# Editing a nanobody against a spider oxygenase domain protein

The target is an oxoglutarate/iron-dependent oxygenase C-terminal degradation domain-containing protein from Entelegynae.

Target sequence, possibly a single domain: MDFLQVEKYEEICSVLNSDSVVWKQKGPPSRRRYEEIDNIEEVPSIVKECHALFSSEPFLVVLSNLTGLRLHPECADETVQMADINSTIRKWSPGSYTLLHDQSFLEYATLNAGLCFNCPEWEVEYGGYTSYVAKDEKEELLRVDPKPNSLALVYITEETANFIKYINCRAKESSSPCFQDIFSVYREKE

Starting nanobody, numbered sequentially like the target: QVQLVESGGGSVQAGGSLRLSCAASGRTSSLAFMAWFRQAPGKERENVAVINLRRGSTYYAESVKGRFTISRDNAKNTVYLQMNSLKPEDTAVYYCAADRVILFARGSTDGYKYWGQGTQVTVSS

Co-folded model of the target and the binder:
Amino acid sequence: MDFLQVEKYEEICSVLNSDSVVWKQKGPPSRRRYEEIDNIEEVPSIVKECHALFSSEPFLVVLSNLTGLRLHPECADETVQMADINSTIRKWSPGSYTLLHDQSFLEYATLNAGLCFNCPEWEVEYGGYTSYVAKDEKEELLRVDPKPNSLALVYITEETANFIKYINCRAKESSSPCFQDIFSVYREKE
Amino acid sequence: QVQLVESGGGSVQAGGSLRLSCAASGRTSSLAFMAWFRQAPGKERENVAVINLRRGSTYYAESVKGRFTISRDNAKNTVYLQMNSLKPEDTAVYYCAADRVILFARGSTDGYKYWGQGTQVTVSS
Repeated sequence: MDFLQVEKYEEICSVLNSDSVVWKQKGPPSRRRYEEIDNIEEVPSIVKECHALFSSEPFLVVLSNLTGLRLHPECADETVQMADINSTIRKWSPGSYTLLHDQSFLEYATLNAGLCFNCPEWEVEYGGYTSYVAKDEKEELLRVDPKPNSLALVYITEETANFIKYINCRAKESSSPCFQDIFSVYREKE
Repeated sequence: QVQLVESGGGSVQAGGSLRLSCAASGRTSSLAFMAWFRQAPGKERENVAVINLRRGSTYYAESVKGRFTISRDNAKNTVYLQMNSLKPEDTAVYYCAADRVILFARGSTDGYKYWGQGTQVTVSS
């Protein structure tokens, strides 16, 4: 149910909404609009440690056992290399989005792990969800809404693309009109 | 559009074996995963086994590890569940599921788009 201990989750939420975290705008608007943490080394330690969890060897073993993917040599034969990992901390505000083509040109399967912060009672009408779409049919395969303290693990093939839906001004009706996530992408290596 | 049809269910004595089959038809080339679920009387549906159709890797629920084996026949678009050393606790309706994308961590059934109608397995003591 809850991915992190509630006390730790809430502390991270507070830190991510504070001035102790510096965000950098990601663009251009023709492709994307959201913010990322620019320098993970300069964030408060509770956030840095949570971010590092998603690249840690014990976590890769857990993911491998849970999914059957070959992400760590310990869970497969010793010829398997550790997964390629790209892990980012992002901020989504009214006006934020990514477009389908921005993320759709990968030619390999990935496991996507998402953990959202500061998204209490987030409504689908606000946008801000991740839509997974079949490239060939433009069909929505899966929609993942921001949910507090819930790890979303999604495995996709190279025939699937995703985007984050534009967040409209209705999100300002929420007690928390902006949310953040830690988003990690894992690729099995040959 | 994908259709899934299970077969191979039936009644067996404890300690016996059964092999379930799931035949997939339609636009099967885009499928990434096939899985077996089961639902015992009065219980929630649970994942039993998963096979990654791209990599061949498999996952098993702890309650069936070492006794059940999921496998596939690439030529026939068919997935099997070999169930050995059956126990009365294995009595359930077994469902085949498939999808092009899998959501693992928000509930095992949320990520599967295609389901079969189920096949009954009964294990008597």

All structures and binding outcomes here come from computation, and none has been measured.

1. R100S+V101M is expected to reduce affinity. In the parent's CDR3, R100 forms salt bridges with target E137 and E139 and lies against L141, while V101 nestles among target L141, L142 and I156. The variant has no reliable modelled pose, so the lost charge and the longer methionine are both possible causes.

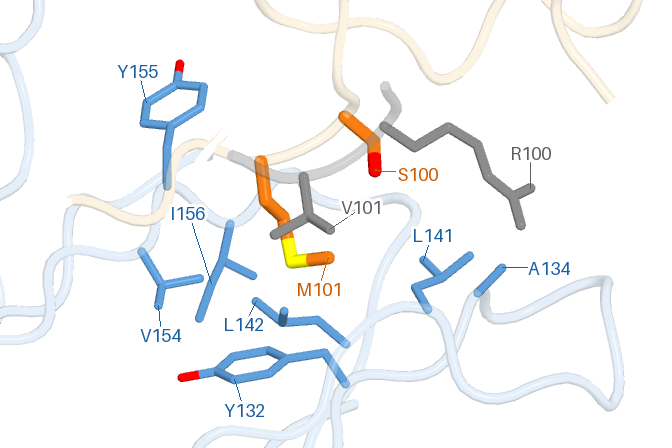
R100S and V101M near target L141, L142 and I156, with old side chains gray, new ones orange and target residues blue. The close-ups each come from a single predicted structure, whose polar contacts are dashed; the text counts only contacts that most of the models share.

2. R27G+T58S leaves predicted affinity essentially unchanged, and the parent stays. Glycine gives up the CDR1 salt bridges to target D136 and E137, while neither residue at CDR2 position 58 holds a lasting contact. Those ion pairs may be worth little, as is common when water competes for the charges.

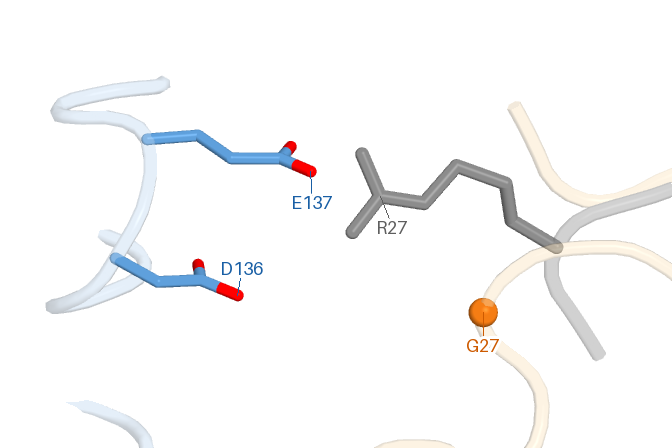
R27G beside target D136 and E137.

3. R100T+I102M+K113R is expected to lower affinity. The parent uses R100 and K113 to pair with target glutamates, and I102 makes a main-chain hydrogen bond with target Y155. The variant cannot be placed with confidence. This is a second setback involving R100, but again the edit has company.

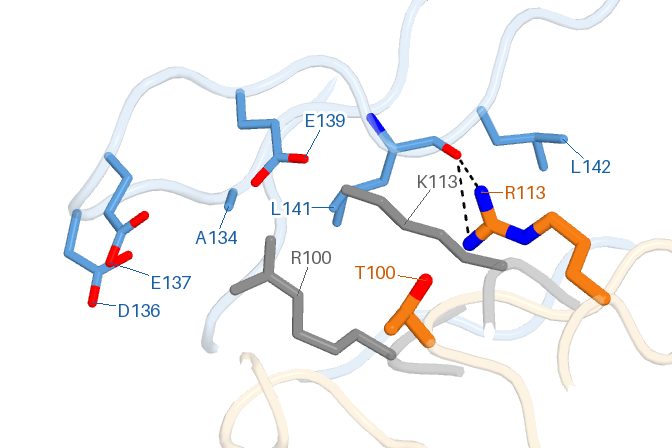
R100T and K113R near target E137, E139 and L141.

4. F33Y+Y59F+L103Y is expected to enhance affinity and becomes the parent. In CDR1, Y33 keeps the contact with target Y155 and adds a hydrogen bond to the T67 backbone. In CDR2, F59 settles against target T67 and G68, where tyrosine only grazed N65 and L66. In CDR3, Y103 extends a nonpolar contact with target L142 and A152 to V154. Each could contribute to the gain.

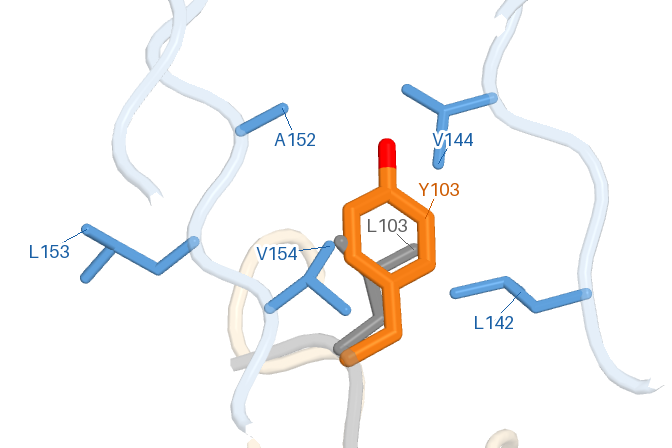
L103Y against target L142, A152 and V154.

5. S30I is expected to weaken binding and is dropped. Both side chains at this CDR1 position rest against target E159, so the contacts do not explain the loss. A branched hydrocarbon may simply be a poorer neighbour for a carboxylate than a small polar group is.

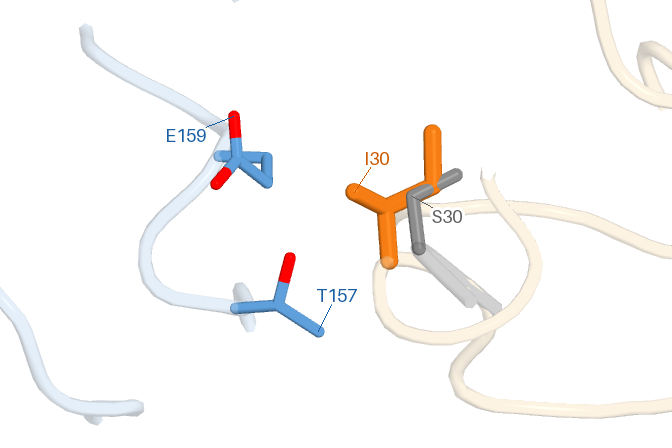
S30I next to target T157 and E159.

6. Y33R+F59M+F104D is expected to reduce affinity sharply. No dependable pose remains. The parent's F104 sits against target T67, L111 and L153, and an aspartate would bring a charge into that largely nonpolar patch. That is a plausible cause, but the rings that meet target Y155 and G68 are removed too.

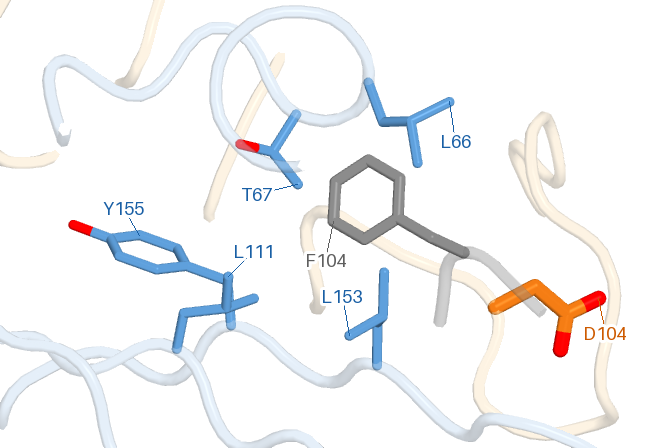
F104D among target T67, L111 and L153.

7. I102V+A105D makes little difference to predicted affinity and is not kept. Valine preserves the hydrogen bond with target Y155, as one would expect of a bond between backbones. A105 only brushes target L151, A152 and L153, and aspartate makes no persistent contact, so little seems to be lost.

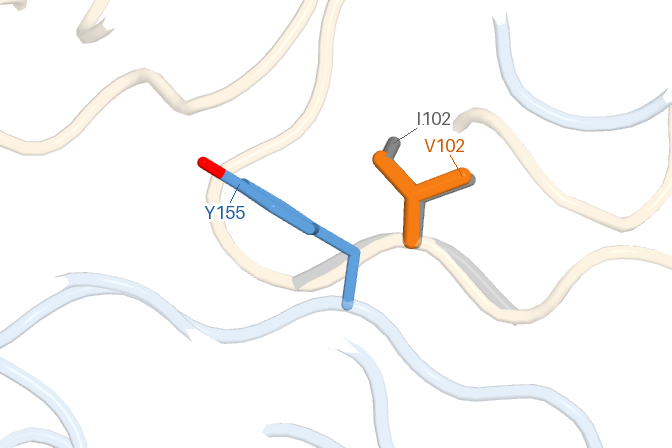
I102V alongside target Y155.

8. With F104Y alone, affinity is expected to fall. Tyrosine retains the contacts with target T67, L111 and L153 and the main-chain bond to L153, so no missing interaction accounts for the result. The added hydroxyl may be somewhat awkward in these nonpolar surroundings.

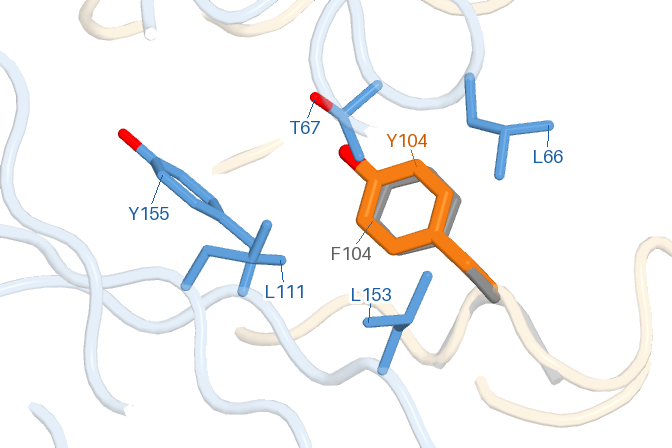
F104Y near target T67, L111 and L153.

9. R100H+Y103K is expected to leave affinity about where it is, and the parent stands. H100 loses the salt bridges, in this parent to target D136 and E137, and only skims L141 and T160. K103 keeps target V154 but lets go of L142 and A152. The neutral result is surprising, and suggests that neither R100 nor the ring at 103 is indispensable.

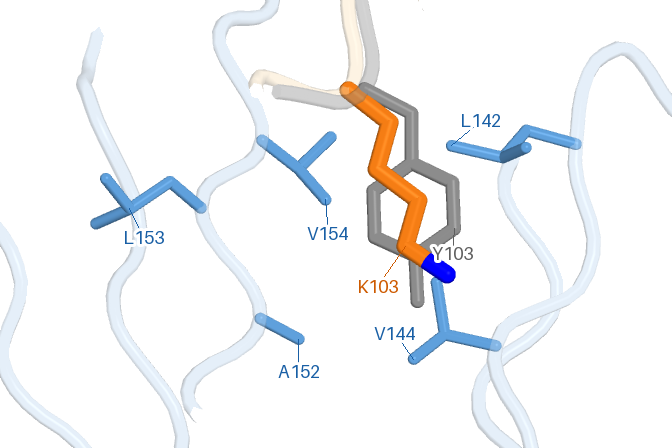
Y103K near target L142, A152 and V154.

10. S30D+R55M is expected to enhance affinity, giving a new parent. In CDR2, R55 pairs with target E188 and E190 but also approaches the like charge of target R70. Methionine lies against both glutamates without that repulsion, while binder N52 gains contact with target L69 and binder S57 a hydrogen bond to E188. D30 still touches target E159, which offers no obvious benefit. Relief near R70 is a reasonable inference, though the edits are not separated.

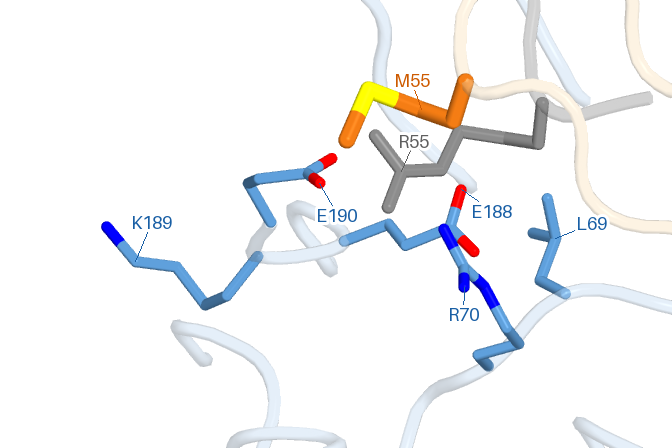
R55M among target R70, E188 and E190.

11. F59L is expected to strengthen binding and is carried forward. Phenylalanine at this stage contacts only target G68, whereas leucine reaches both G68 and N65. The smaller, branched side chain probably fits this helix end better than a flat ring, and here the gain belongs to a single edit.

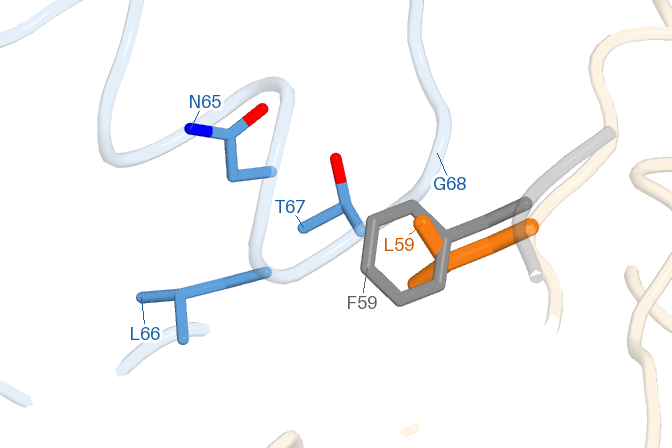
F59L beside target N65 and G68.

12. D30I+A105P+K113A brings a large expected drop in affinity. I30 makes only glancing contact with target T157 and E159, and binder positions 105 and 113 have no stable contact before or after. Elsewhere, L59 loses target N65, R100 its salt bridge to E137, and V101 its contact with T160. Isoleucine at 30 was already unfavorable in trial 5, and proline may also strain CDR3.

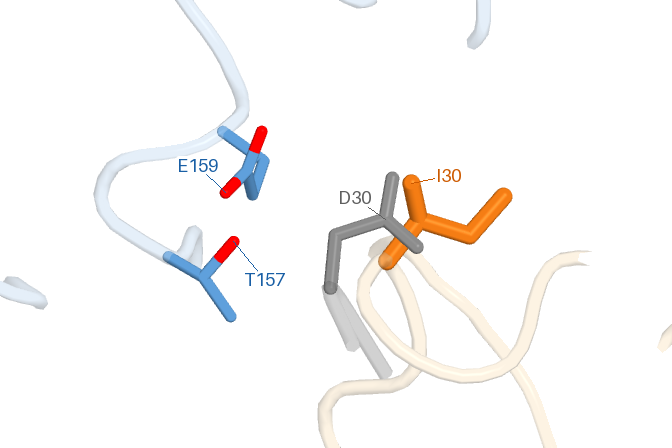
D30I near target T157 and E159.

13. F104Y+R106A is expected to have little effect on affinity and is not adopted. Y104 holds target T67 and L153 but loses L111, and A106 gives up a marginal contact with target M1. Binder L59 and V101 also lose N65 and T160, respectively. The contacts do not show why tyrosine is tolerated here, unlike in trial 8.

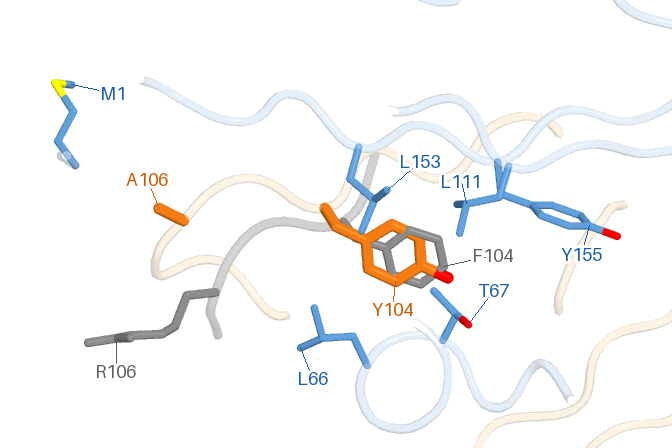
F104Y and R106A with target M1, T67, L111 and L153.

14. R27A+L31T is expected to reduce affinity. Alanine removes the salt bridges to target D136 and E137, threonine loses a faint contact with T157, and binder L59 slips off N65. Since losing R27 was tolerated in trial 2, the cause may be L31T, perhaps through the shape of CDR1, or the altered parent.

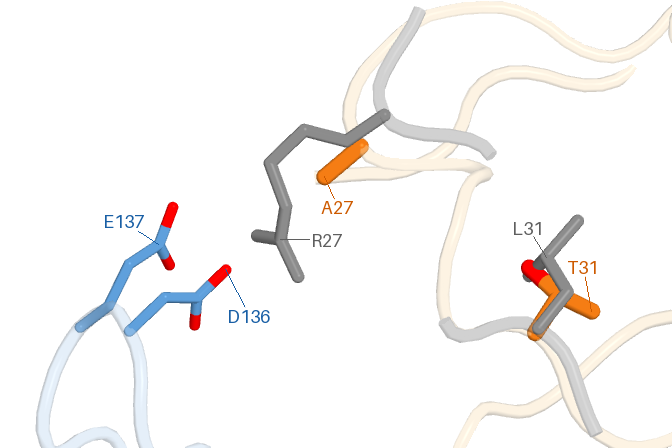
R27A and L31T with target D136 and E137.

15. With R27K+I102V, predicted affinity holds roughly steady, and the parent is retained. Lysine keeps the salt bridge to target E137 but not to D136, and V102 keeps its backbone bond with Y155. Binder F104 loses target L111. Both edits are conservative, and the interface appears to absorb them.

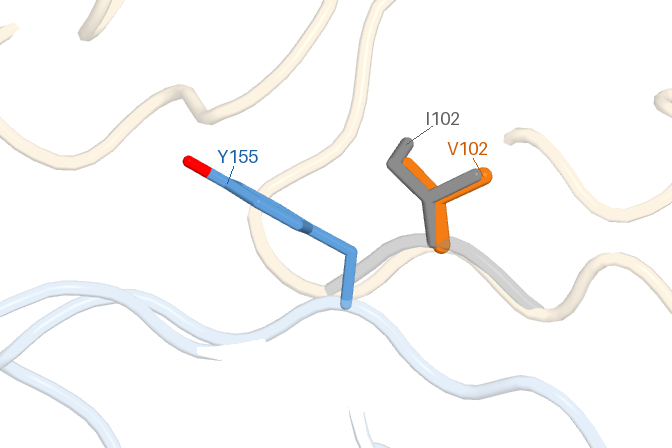
I102V next to target Y155.

16. M55N+I102V+F104Y is expected to reduce affinity greatly. N55 trades methionine's packing for hydrogen bonds with target R70 and E188, while V102 and Y104 preserve their CDR3 contacts. CDR2 rearranges: N52 leaves target L69, L59 leaves N65, and S57 switches from E188 to the G68 backbone. Valine has been tolerated twice, so suspicion falls on the other edits or the combination.

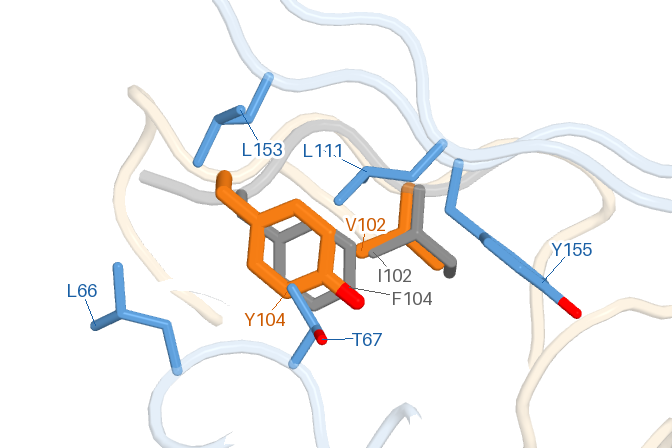
F104Y and I102V near target L111, L153 and Y155.

17. For D30I+M55N+F104Y, the expected loss of affinity is also large. I30 is left just grazing target T157 and E159, N55 again bonds with R70 and E188, and Y104 keeps the contacts of phenylalanine. CDR2 shifts as in trial 16. The two trials share M55N+F104Y, though the isoleucine may add its own penalty.

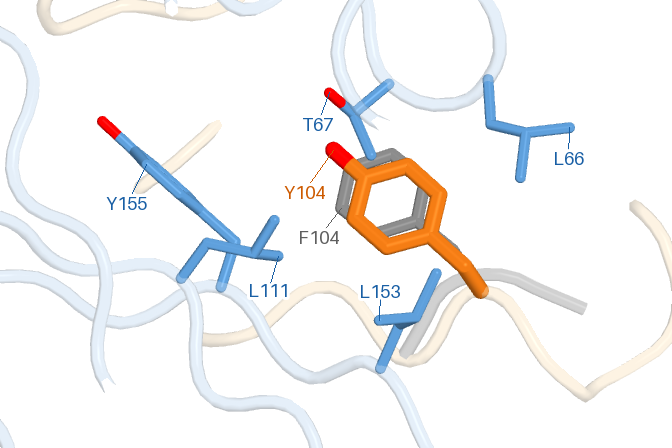
F104Y against target T67, L111 and L153.

18. M55N alone leaves expected affinity about the same and does not replace the parent. Asparagine again bonds with target R70 and E188, and the same contacts of binder N52, S57 and L59 are lost. The new hydrogen bonds may offset those losses. M55N by itself therefore cannot explain the previous two results, which suggests it becomes costly in combination, possibly with F104Y.

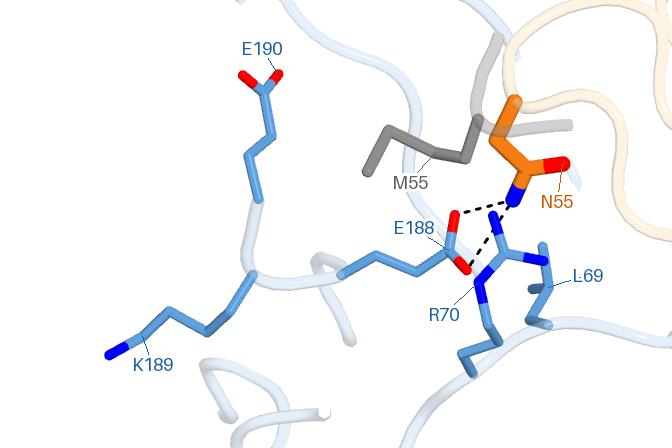
M55N among target R70, E188 and E190.

The best design comes from trial 11 and carries S30D+F33Y+R55M+Y59L+L103Y relative to the start. It is expected to bind far more strongly than the starting nanobody, although its modelled interface is only moderately certain.

Final sequence: QVQLVESGGGSVQAGGSLRLSCAASGRTSDLAYMAWFRQAPGKERENVAVINLRMGSTLYAESVKGRFTISRDNAKNTVYLQMNSLKPEDTAVYYCAADRVIYFARGSTDGYKYWGQGTQVTVSS

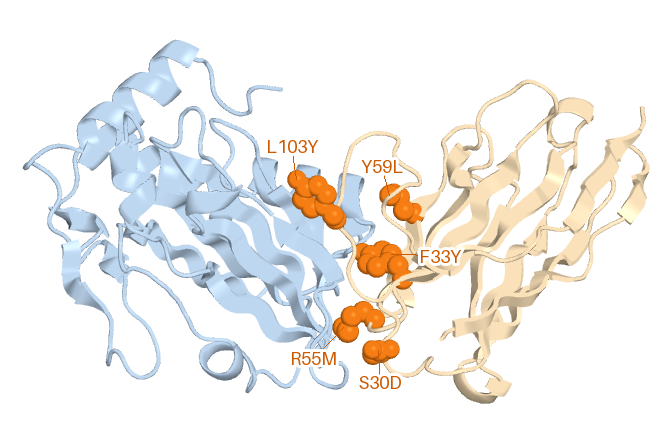
The final complex, with the target pale blue, the binder pale orange and the side chains that differ from the start as orange spheres.

The predictions favor a CDR3 that runs along the target's strand, with the backbones of binder 102 and 104 bonded to target Y155 and L153. Nonpolar side chains flank that pairing: V101 meets target L141, L142 and I156, and F104 meets T67, L111 and L153. Phenylalanine is the safest choice at 104. Position 102 accepts isoleucine or valine, and 103 carries tyrosine but tolerated lysine in a paired edit.

Around target residues 65 to 70, the predictions favor leucine at binder 59, the one gain traced to a single edit. Tyrosine at 33 and an uncharged side chain at 55, methionine or asparagine, also suit this region, though Y33 and M55 each arrived with other edits. Binder 30 does best with a small polar or acidic residue beside target E159.

Binder R27, R54 and R100 complement the target's acidic loops, but R27 and R100 could each be replaced in one setting without predicted loss, and R54 was never varied. The predictions argue against isoleucine at 30, against replacing the side chains at 33, 59 and 104 together with charged or flexible ones, and against combining M55N with F104Y.